User: The target is the transposon-transfer assisting protein from Lachnospiraceae: MRVRFAEEEYFVMAVFEKDTRTGTMEEIRRVLPFISEDGEMLALVNSTLKKMEQLTDQEFSGMDLETYAQEPAEEA

The starting nanobody, numbered sequentially, is: QLQLVESGGGLVQAGGSLRLSCTASGSANFMGWFRQGPGKEREFVAVIFIKSGSTYYVDSVKGRFTISRDNAKNTLYLQMNSLKSEDTAVYYCAALNLSSERSVYWGKGTRVTVSS

Here is the predicted structure of the unmutated complex.
């Protein structure tokens, strides 16, 4: 993919994963009011959403988000 | 360098309850639980956003599991009620600390077995 996600961005996608890219993005957007006090989390969530906008639905469905949730720290 | 240590796993009959604990060695932006069942990939269960205290759950555990945190003890809890055989898994504590060079941290896991 031309878009590269950081480890923490994969983690966000894995937490809020739904069947589709747009469904996952919608779920992530719903957390924004709950993290308004946390500038670091706001920046992370906004970066994740911006990068997801650049994906096709097919590229998203091909990601293995469960693999990035495993013990080893490095996933790319 | 955040360290996460889970405890509280065990064998329980279907319909029973179990409480998991995760003690953290430092601060985090959010903390949560994932699980990995036999022959399955790791899946999200629940998170708590540390500053707001807001919680979020996967649909399959809503109404049965409750995530909470004791700030004084720096300990995360997962109260699991009405357990089903499909809840059988190794449960992993996870945390994000965005102030450190490495952001994502995982515990070693604690095993939960729900017998029918």
């Amino acid at each position: 993919m031309r878009v590269r996600f950081a480890e923490e961005e994969y983690f966000v996608m894995a937490v809020f994963e739904k069947d589709t890219r747009t469904g996952t993005m919608e779920e992530i957007r719903r957390v924004l009011p709950f993290i308004s006090e946390d500038g670091e989390m706001l920046a992370l969530v906004n970066s994740t959403l911006k990068k997801m906008e650049q994906l096709t639905d097919q590229e998203f469905s091909g990601m293995d988000l469960e693999t990035y949730a495993q013990e080893p720290a490095e996933e790319a | 360098q955040l360290q996460l240590v889970e405890s509280g796993g065990g064998l329980v009959q279907a319909g029973g309850s179990l409480r998991l604990s995760c003690t953290a060695s430092g601060s985090a932006n959010f903390m949560g639980w994932f699980r990995q069942g036999p022959g399955k990939e790791r899946e999200f269960v629940a998170v708590i956003f540390i500053k707001s205290g807001s919680t979020y759950y996967v649909d399959s555990v809503k109404g049965r599991f409750t995530i909470s945190r004791d700030n004084a003890k720096n300990t995360l809890y997962l109260q699991m009620n009405s357990l089903k055989s499909e809840d059988t898994a190794v449960y992993y504590c996870a945390a994000l600390n965005l102030s450190s060079e490495r952001s994502v941290y995982w515990g070693k896991g604690t095993r939960v077995t729900v017998s029918s």

Advisor: Every structure and binding effect here is a computed prediction, not a measurement.

User: What do A28S and S54F do?

Advisor: Binder Ala28 has no stable target contact, and Ser54 rests against target Phe34. Predicted affinity rises, making this candidate the template, the design that further substitutions build on. Ser28 also lacks a partner, Phe54 keeps the Phe34 contact, and binder Phe49 gains target Phe16. An aromatic ring plausibly suits this hydrophobic patch, though the two substitutions are not separated.

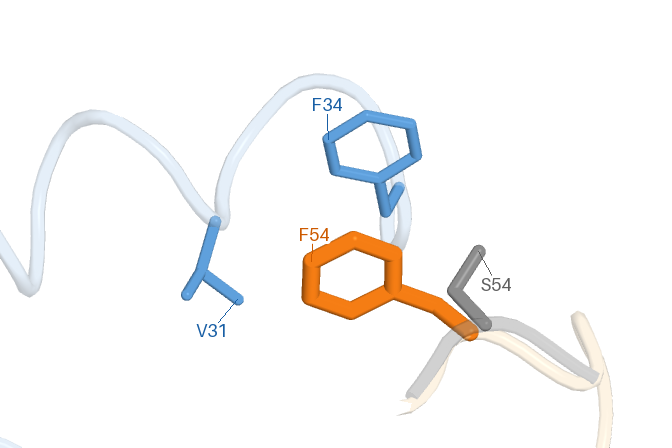
S54F near target Val31 and Phe34, with the old side chain gray, the new one orange and target residues blue. Each close-up shows one of several predicted models, with close polar atoms joined by dashes; the text goes by what most predictions agree on, which may be fewer bonds.

User: How about Y56W with S99R?

Advisor: Binder Tyr56 touches target Val15, Phe16 and Glu27, hydrogen bonding to the last, while Ser99 hydrogen bonds to target Glu40. Predicted affinity holds roughly level, so the template stays. Trp56 retains Phe16 and Glu27 without the hydrogen bond, and Arg99 forms a salt bridge with Glu40. Gains and losses may cancel.

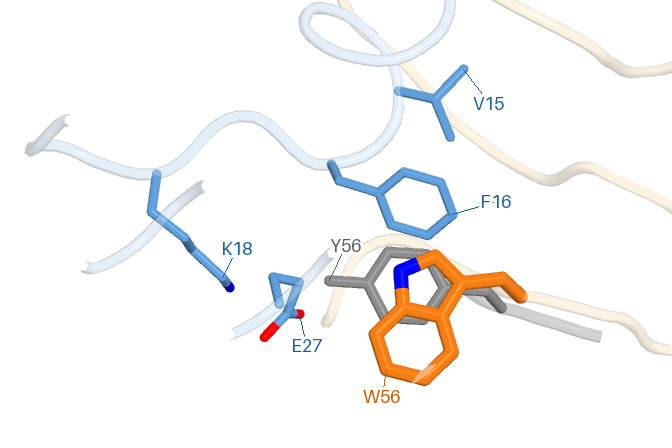
Y56W beside target Val15, Phe16, Lys18 and Glu27.

User: And Y56N with S103H?

Advisor: Binder Tyr56 has those same partners, and Ser103 hydrogen bonds to target Glu8. The candidate about matches the template in silico and is not kept. Asn56 touches target Phe16 and hydrogen bonds to target Arg30 and the Val15 backbone, while His103 bonds to target Glu7. These links may offset the bonds binder Asn29 loses with target Asp38 and Glu40.

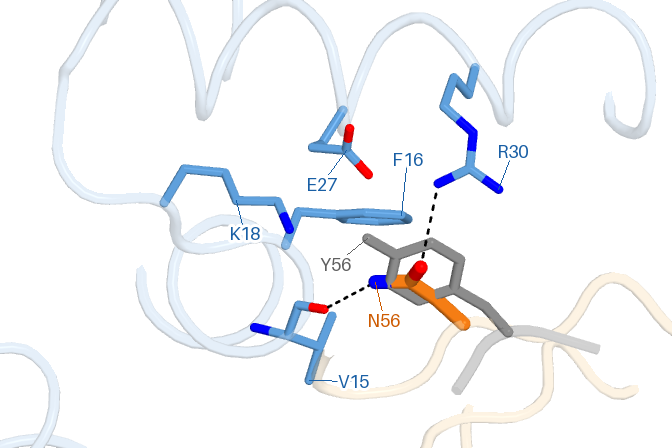
Y56N among target Val15, Phe16, Lys18, Glu27 and Arg30.

User: What happens with N97R?

Advisor: Binder Asn97 makes no lasting target contact. This candidate outperforms the template in silico and replaces it. Arg97 has no consistent partner either, though contacts shift elsewhere, including a new backbone hydrogen bond between binder Ser103 and target Glu7. Direct contacts do not explain the gain; attraction to this acidic target or an altered loop shape might.

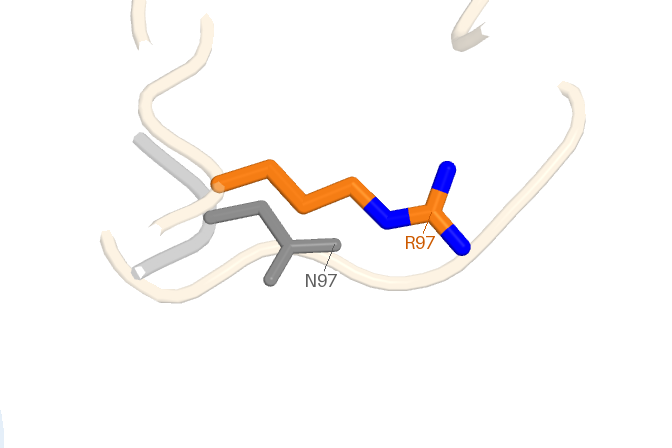
N97R, with no target residue close enough to draw.

User: What about V47I with S103H?

Advisor: Binder Val47 only grazes target Val15, while Ser103 bonds to target Glu7 and Glu8. Predicted affinity falls sharply, and both substitutions are dropped. Ile47 presses against Val15 and His103 bonds only to Glu7, while binder Phe30 loses Val15 and binder Asn29 loses target Glu40 and Met41. Crowding by isoleucine is plausible, but histidine's earlier tolerance comes from a different background, so either could be responsible.

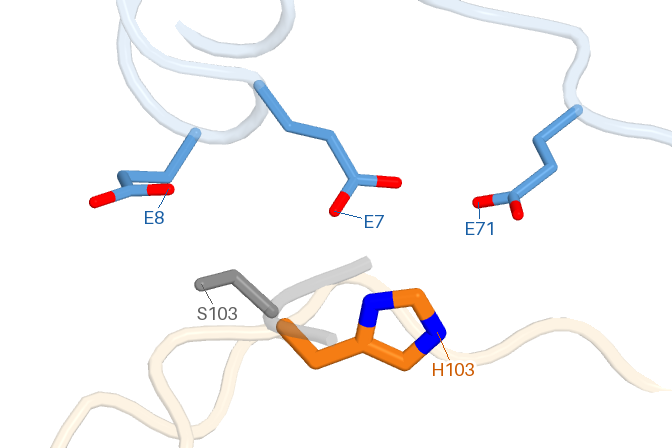
S103H near target Glu7, Glu8 and Glu71.

User: How does S103G fare?

Advisor: Binder Ser103 has a hydrogen bond to target Glu8 and a backbone bond with target Glu7. Predicted affinity is essentially unchanged, and serine stays. Gly103 only brushes those glutamates, while binder Leu98 gains target Met41 and Leu44. Serine's bonds appear dispensable, or neighboring contacts compensate.

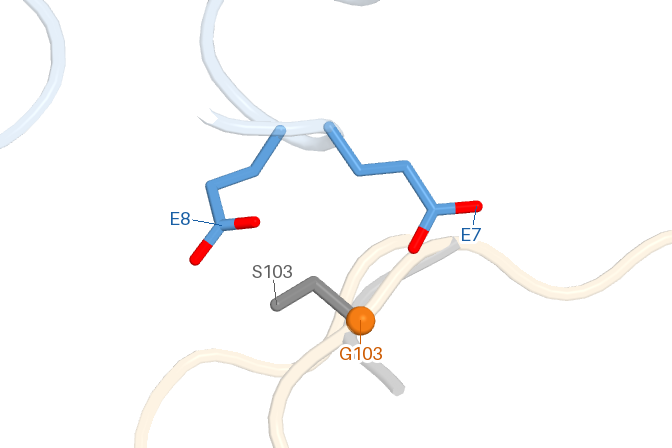
S103G beside target Glu7 and Glu8.

User: What does F54W do?

Advisor: Binder Phe54 lies against target Val31 and Phe34. The candidate underperforms in silico and is set aside. Trp54 keeps both partners and adds target Phe16, while binder Ser103 loses its backbone bond to target Glu7. The larger ring may shift how the binder sits, despite reaching more of the target.

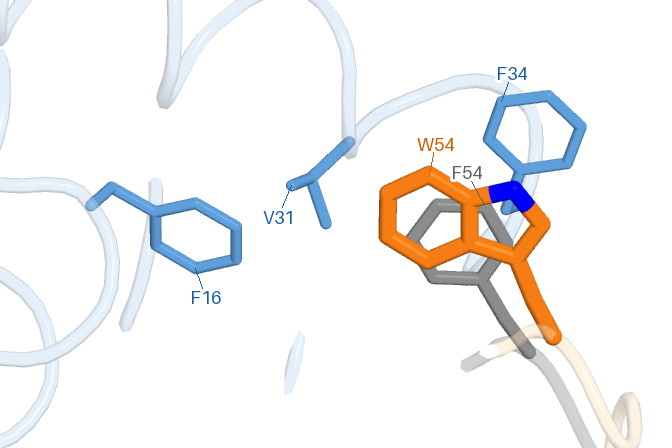
F54W with target Phe16, Val31 and Phe34.

User: And N29T together with R102S?

Advisor: Binder Asn29 hydrogen bonds to target Glu40 and touches Met41; binder Arg102 skims target Glu7 and Glu71. Predicted affinity falls, so neither substitution carries forward. Thr29 keeps only Met41, and Ser102 meets target Glu8. Losing the Glu40 bond or a positive charge near acidic residues could each contribute.

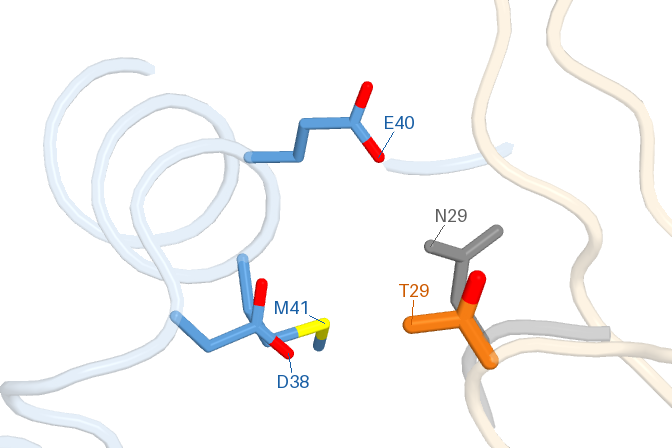
N29T near target Asp38, Glu40 and Met41.

User: What comes of R97K?

Advisor: Binder Arg97 has no persistent target partner. In silico the candidate is about even with the template, which keeps arginine. Lys97 likewise makes no stable contact. Their equivalence fits the idea that positive charge matters here more than a particular shape.

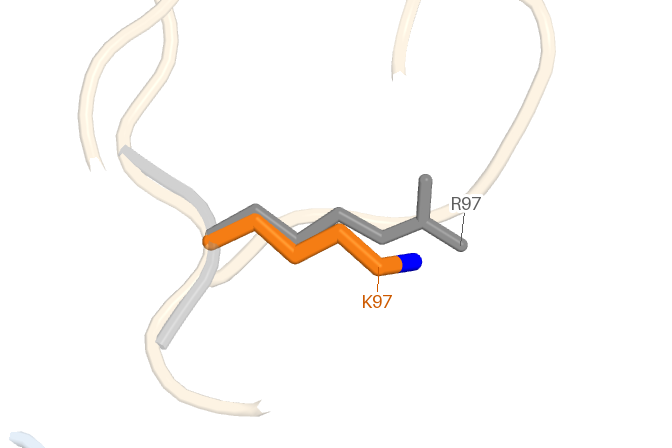
R97K, with no target residue near enough to show.

User: How about F30K with Y56N?

Advisor: Binder Phe30 nestles against target Phe11, Val15 and Met41, while Tyr56 contacts target Val15, Phe16 and Glu27. The candidate underperforms by a wide margin in silico and is discarded. Lys30 retains only Phe11; Asn56 touches Phe16 and bonds to the Val15 backbone. Since Y56N is tolerated in an earlier pairing, placing a charge in a hydrophobic patch is the likelier cause, though it is not isolated.

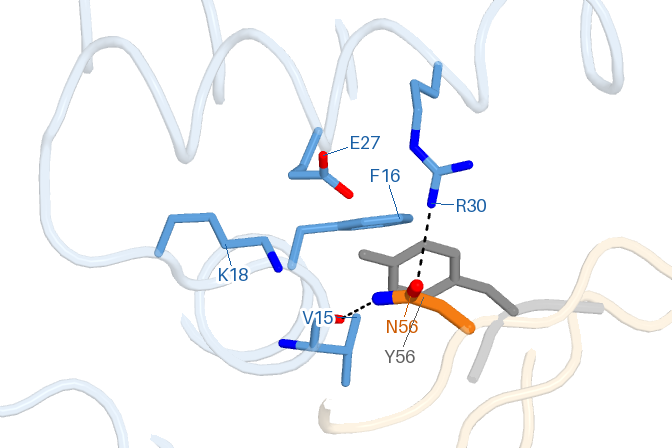
Y56N beside target Val15, Phe16, Lys18, Glu27 and Arg30.

User: What about S103R?

Advisor: Binder Ser103 bonds to target Glu7 and Glu8. With arginine, predicted affinity falls, and the template stands. Arg103 scarcely reaches Glu7 and forms no salt bridge. Because glycine is tolerated, bulk seems a better explanation than the missing bonds. Opposite charges still need a geometry that lets them pair.

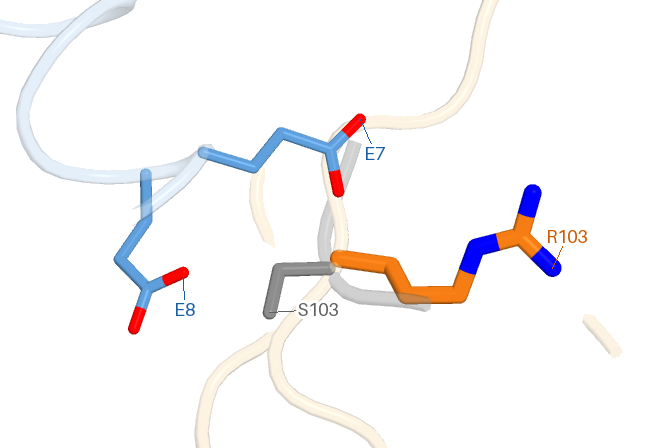
S103R near target Glu7 and Glu8.

User: What do F30L and L98F do together?

Advisor: Binder Phe30 touches target Phe11, Val15 and Met41, and Leu98 touches target Glu8 and Glu40. Predicted affinity hardly moves, so neither is adopted. Leu30 keeps Phe11 and Met41, while Phe98 trades Glu8 for target Met41 and Leu44. Both sites remain hydrophobic, which may explain the tolerance, although opposing effects could be hidden.

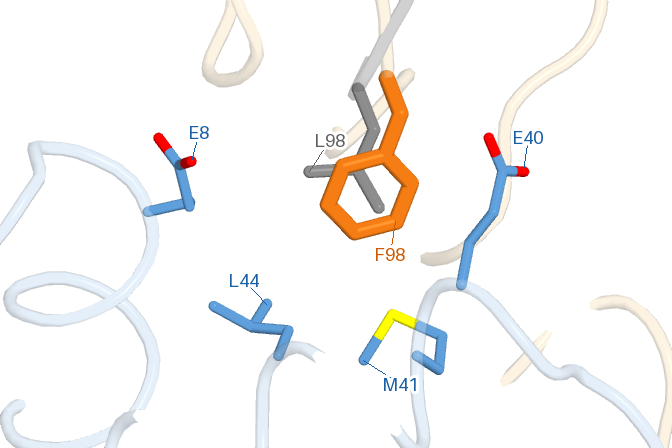
L98F among target Glu8, Glu40, Met41 and Leu44.

User: And F54N?

Advisor: Binder Phe54 spans target Val31 and Phe34. This candidate underperforms in silico, leaving phenylalanine in place. Asn54 reaches only Phe34, and binder Phe49 loses target Phe16. A small polar side chain probably covers this nonpolar surface less well.

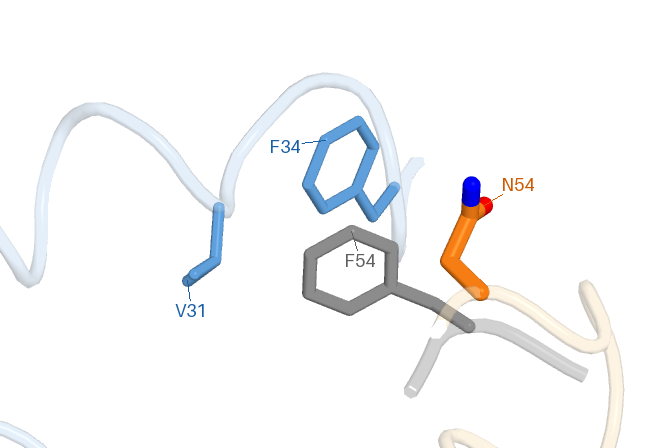
F54N beside target Val31 and Phe34.

User: How does S52W fare?

Advisor: Binder Ser52 sits against target Ile35. Predicted affinity falls steeply, so serine remains. Trp52 contacts target Phe34, Ile35 and Glu37 and hydrogen bonds to that phenylalanine's backbone. However, binder Phe30, Lys51 and Leu96 lose target Val15, Asp38 and Leu44, respectively. The bulky ring may wedge other parts of the interface apart.

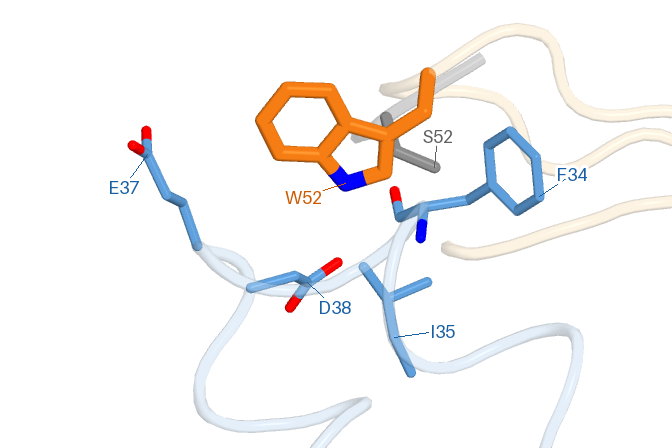
S52W with target Phe34, Ile35, Glu37 and Asp38.

User: What happens with F30M?

Advisor: Binder Phe30 contacts target Phe11, Val15 and Met41. Predicted affinity rises, and this candidate becomes the template. Met30 keeps Phe11 and Met41 but gives up Val15, while binder Leu96 switches from target Leu44 to Met41. A flexible hydrophobic chain may fit better than a rigid ring, though the contacts alone do not establish why.

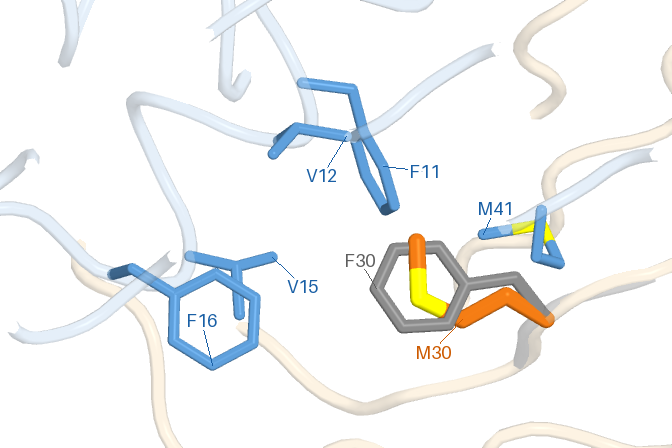
F30M among target Phe11, Val12, Val15, Phe16 and Met41.

User: What does S103G do on this template?

Advisor: Binder Ser103 still bonds to target Glu7 and Glu8. The candidate performs comparably in silico and is not retained. Gly103 makes a backbone hydrogen bond with Glu8, and binder Leu98 again gains target Met41 and Leu44. The loop seems able to manage without serine's hydroxyl.

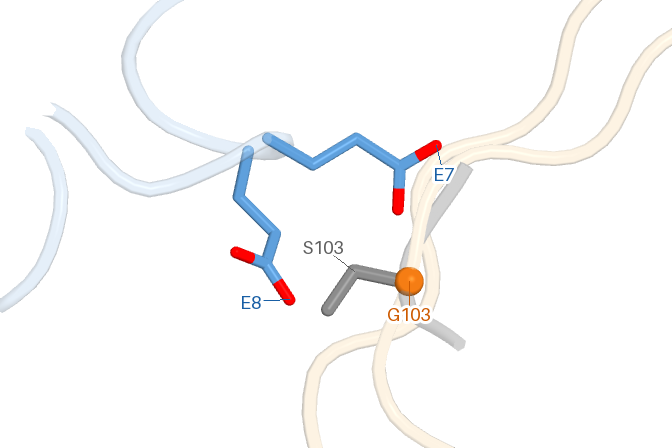
S103G with target Glu7 and Glu8.

User: What about Y56T?

Advisor: Binder Tyr56 now touches target Phe16 and Glu27, hydrogen bonding to the latter. Predicted affinity stays about the same, and the template keeps tyrosine. Thr56 touches only Phe16, suggesting that neither the ring nor the Glu27 bond is essential.

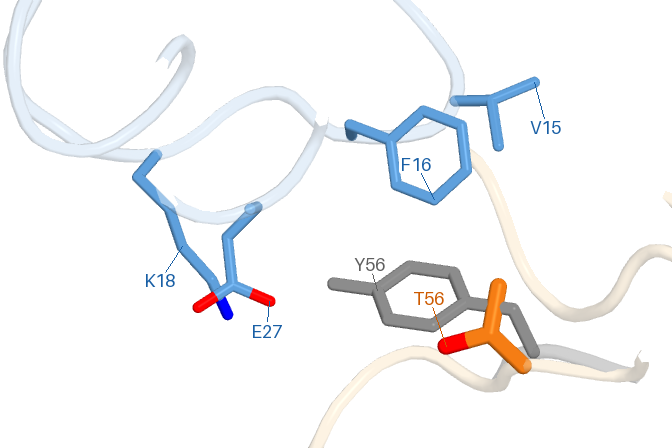
Y56T near target Val15, Phe16, Lys18 and Glu27.

User: And R102L?

Advisor: Binder Arg102 leans on target Ala73. There is no clear shift in predicted affinity, so arginine stays. Leu102 makes only glancing contact with target Glu7. This position seems to contribute little, so positive charge is probably not equally useful everywhere.

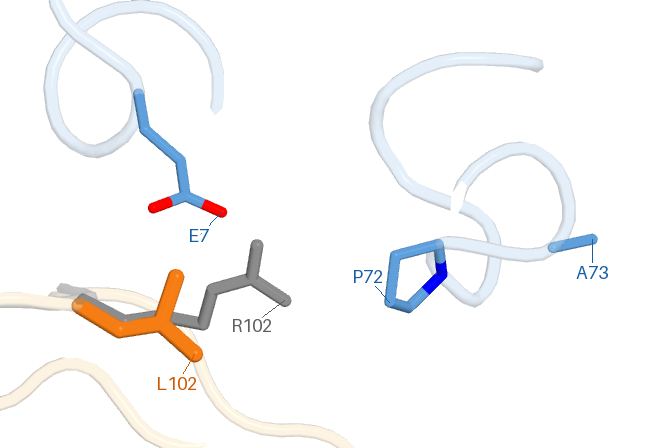
R102L beside target Glu7, Pro72 and Ala73.

User: What does F54Y do?

Advisor: Binder Phe54 rests on target Val31 and Phe34. The candidate roughly ties in silico, and the template is unchanged. Tyr54 keeps both contacts, suggesting that the shared ring does the work and the hydroxyl adds little.

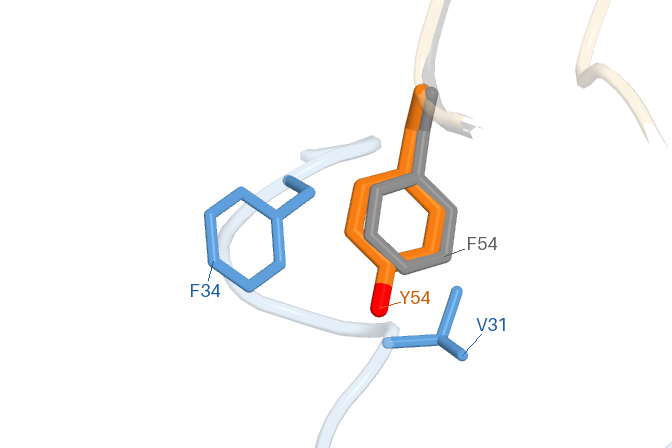
F54Y near target Val31 and Phe34.

User: Which design is best overall?

Advisor: The template carrying A28S, F30M, S54F and N97R, which far outperforms the starting nanobody in silico and has a confidently predicted interface: QLQLVESGGGLVQAGGSLRLSCTASGSSNMMGWFRQGPGKEREFVAVIFIKSGFTYYVDSVKGRFTISRDNAKNTLYLQMNSLKSEDTAVYYCAALRLSSERSVYWGKGTRVTVSS

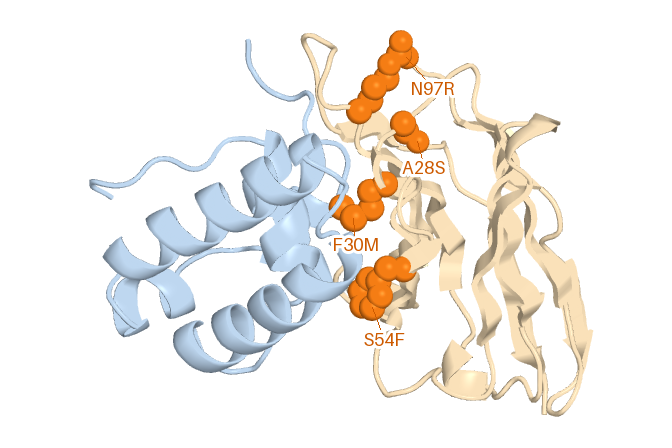
The final complex, with the target pale blue, the binder pale orange and side chains that differ from the start as orange spheres.

User: What does this target want from a binder?

Advisor: The predictions favor hydrophobic coverage of its helices. Binder Met30, Phe34, Ala94, Leu96, Val104 and Trp106 surround target Phe11. Binder Phe34, Phe44 and Val47 cover target Val15, and binder Phe49 spans target Phe16, Val31, Ile35 and Met41. Most of these binder positions are never varied, so their importance is inferred from the modelled structure. Polar links accompany them, including binder Asn29 to target Glu40 and binder Asp59 to target Lys18.

Among the binder positions varied, the predictions favor methionine at 30, phenylalanine or tyrosine at 54, arginine or lysine at 97, and small side chains at 52 and 103. Position 56 is permissive, with every variant still touching target Phe16, and 102 accepts leucine.

They disfavor tryptophan at 52 or 54, asparagine at 54 and arginine at 103. Binder Lys30, Ile47 with His103, and Thr29 with Ser102 also look worth avoiding, although that evidence comes only from paired substitutions.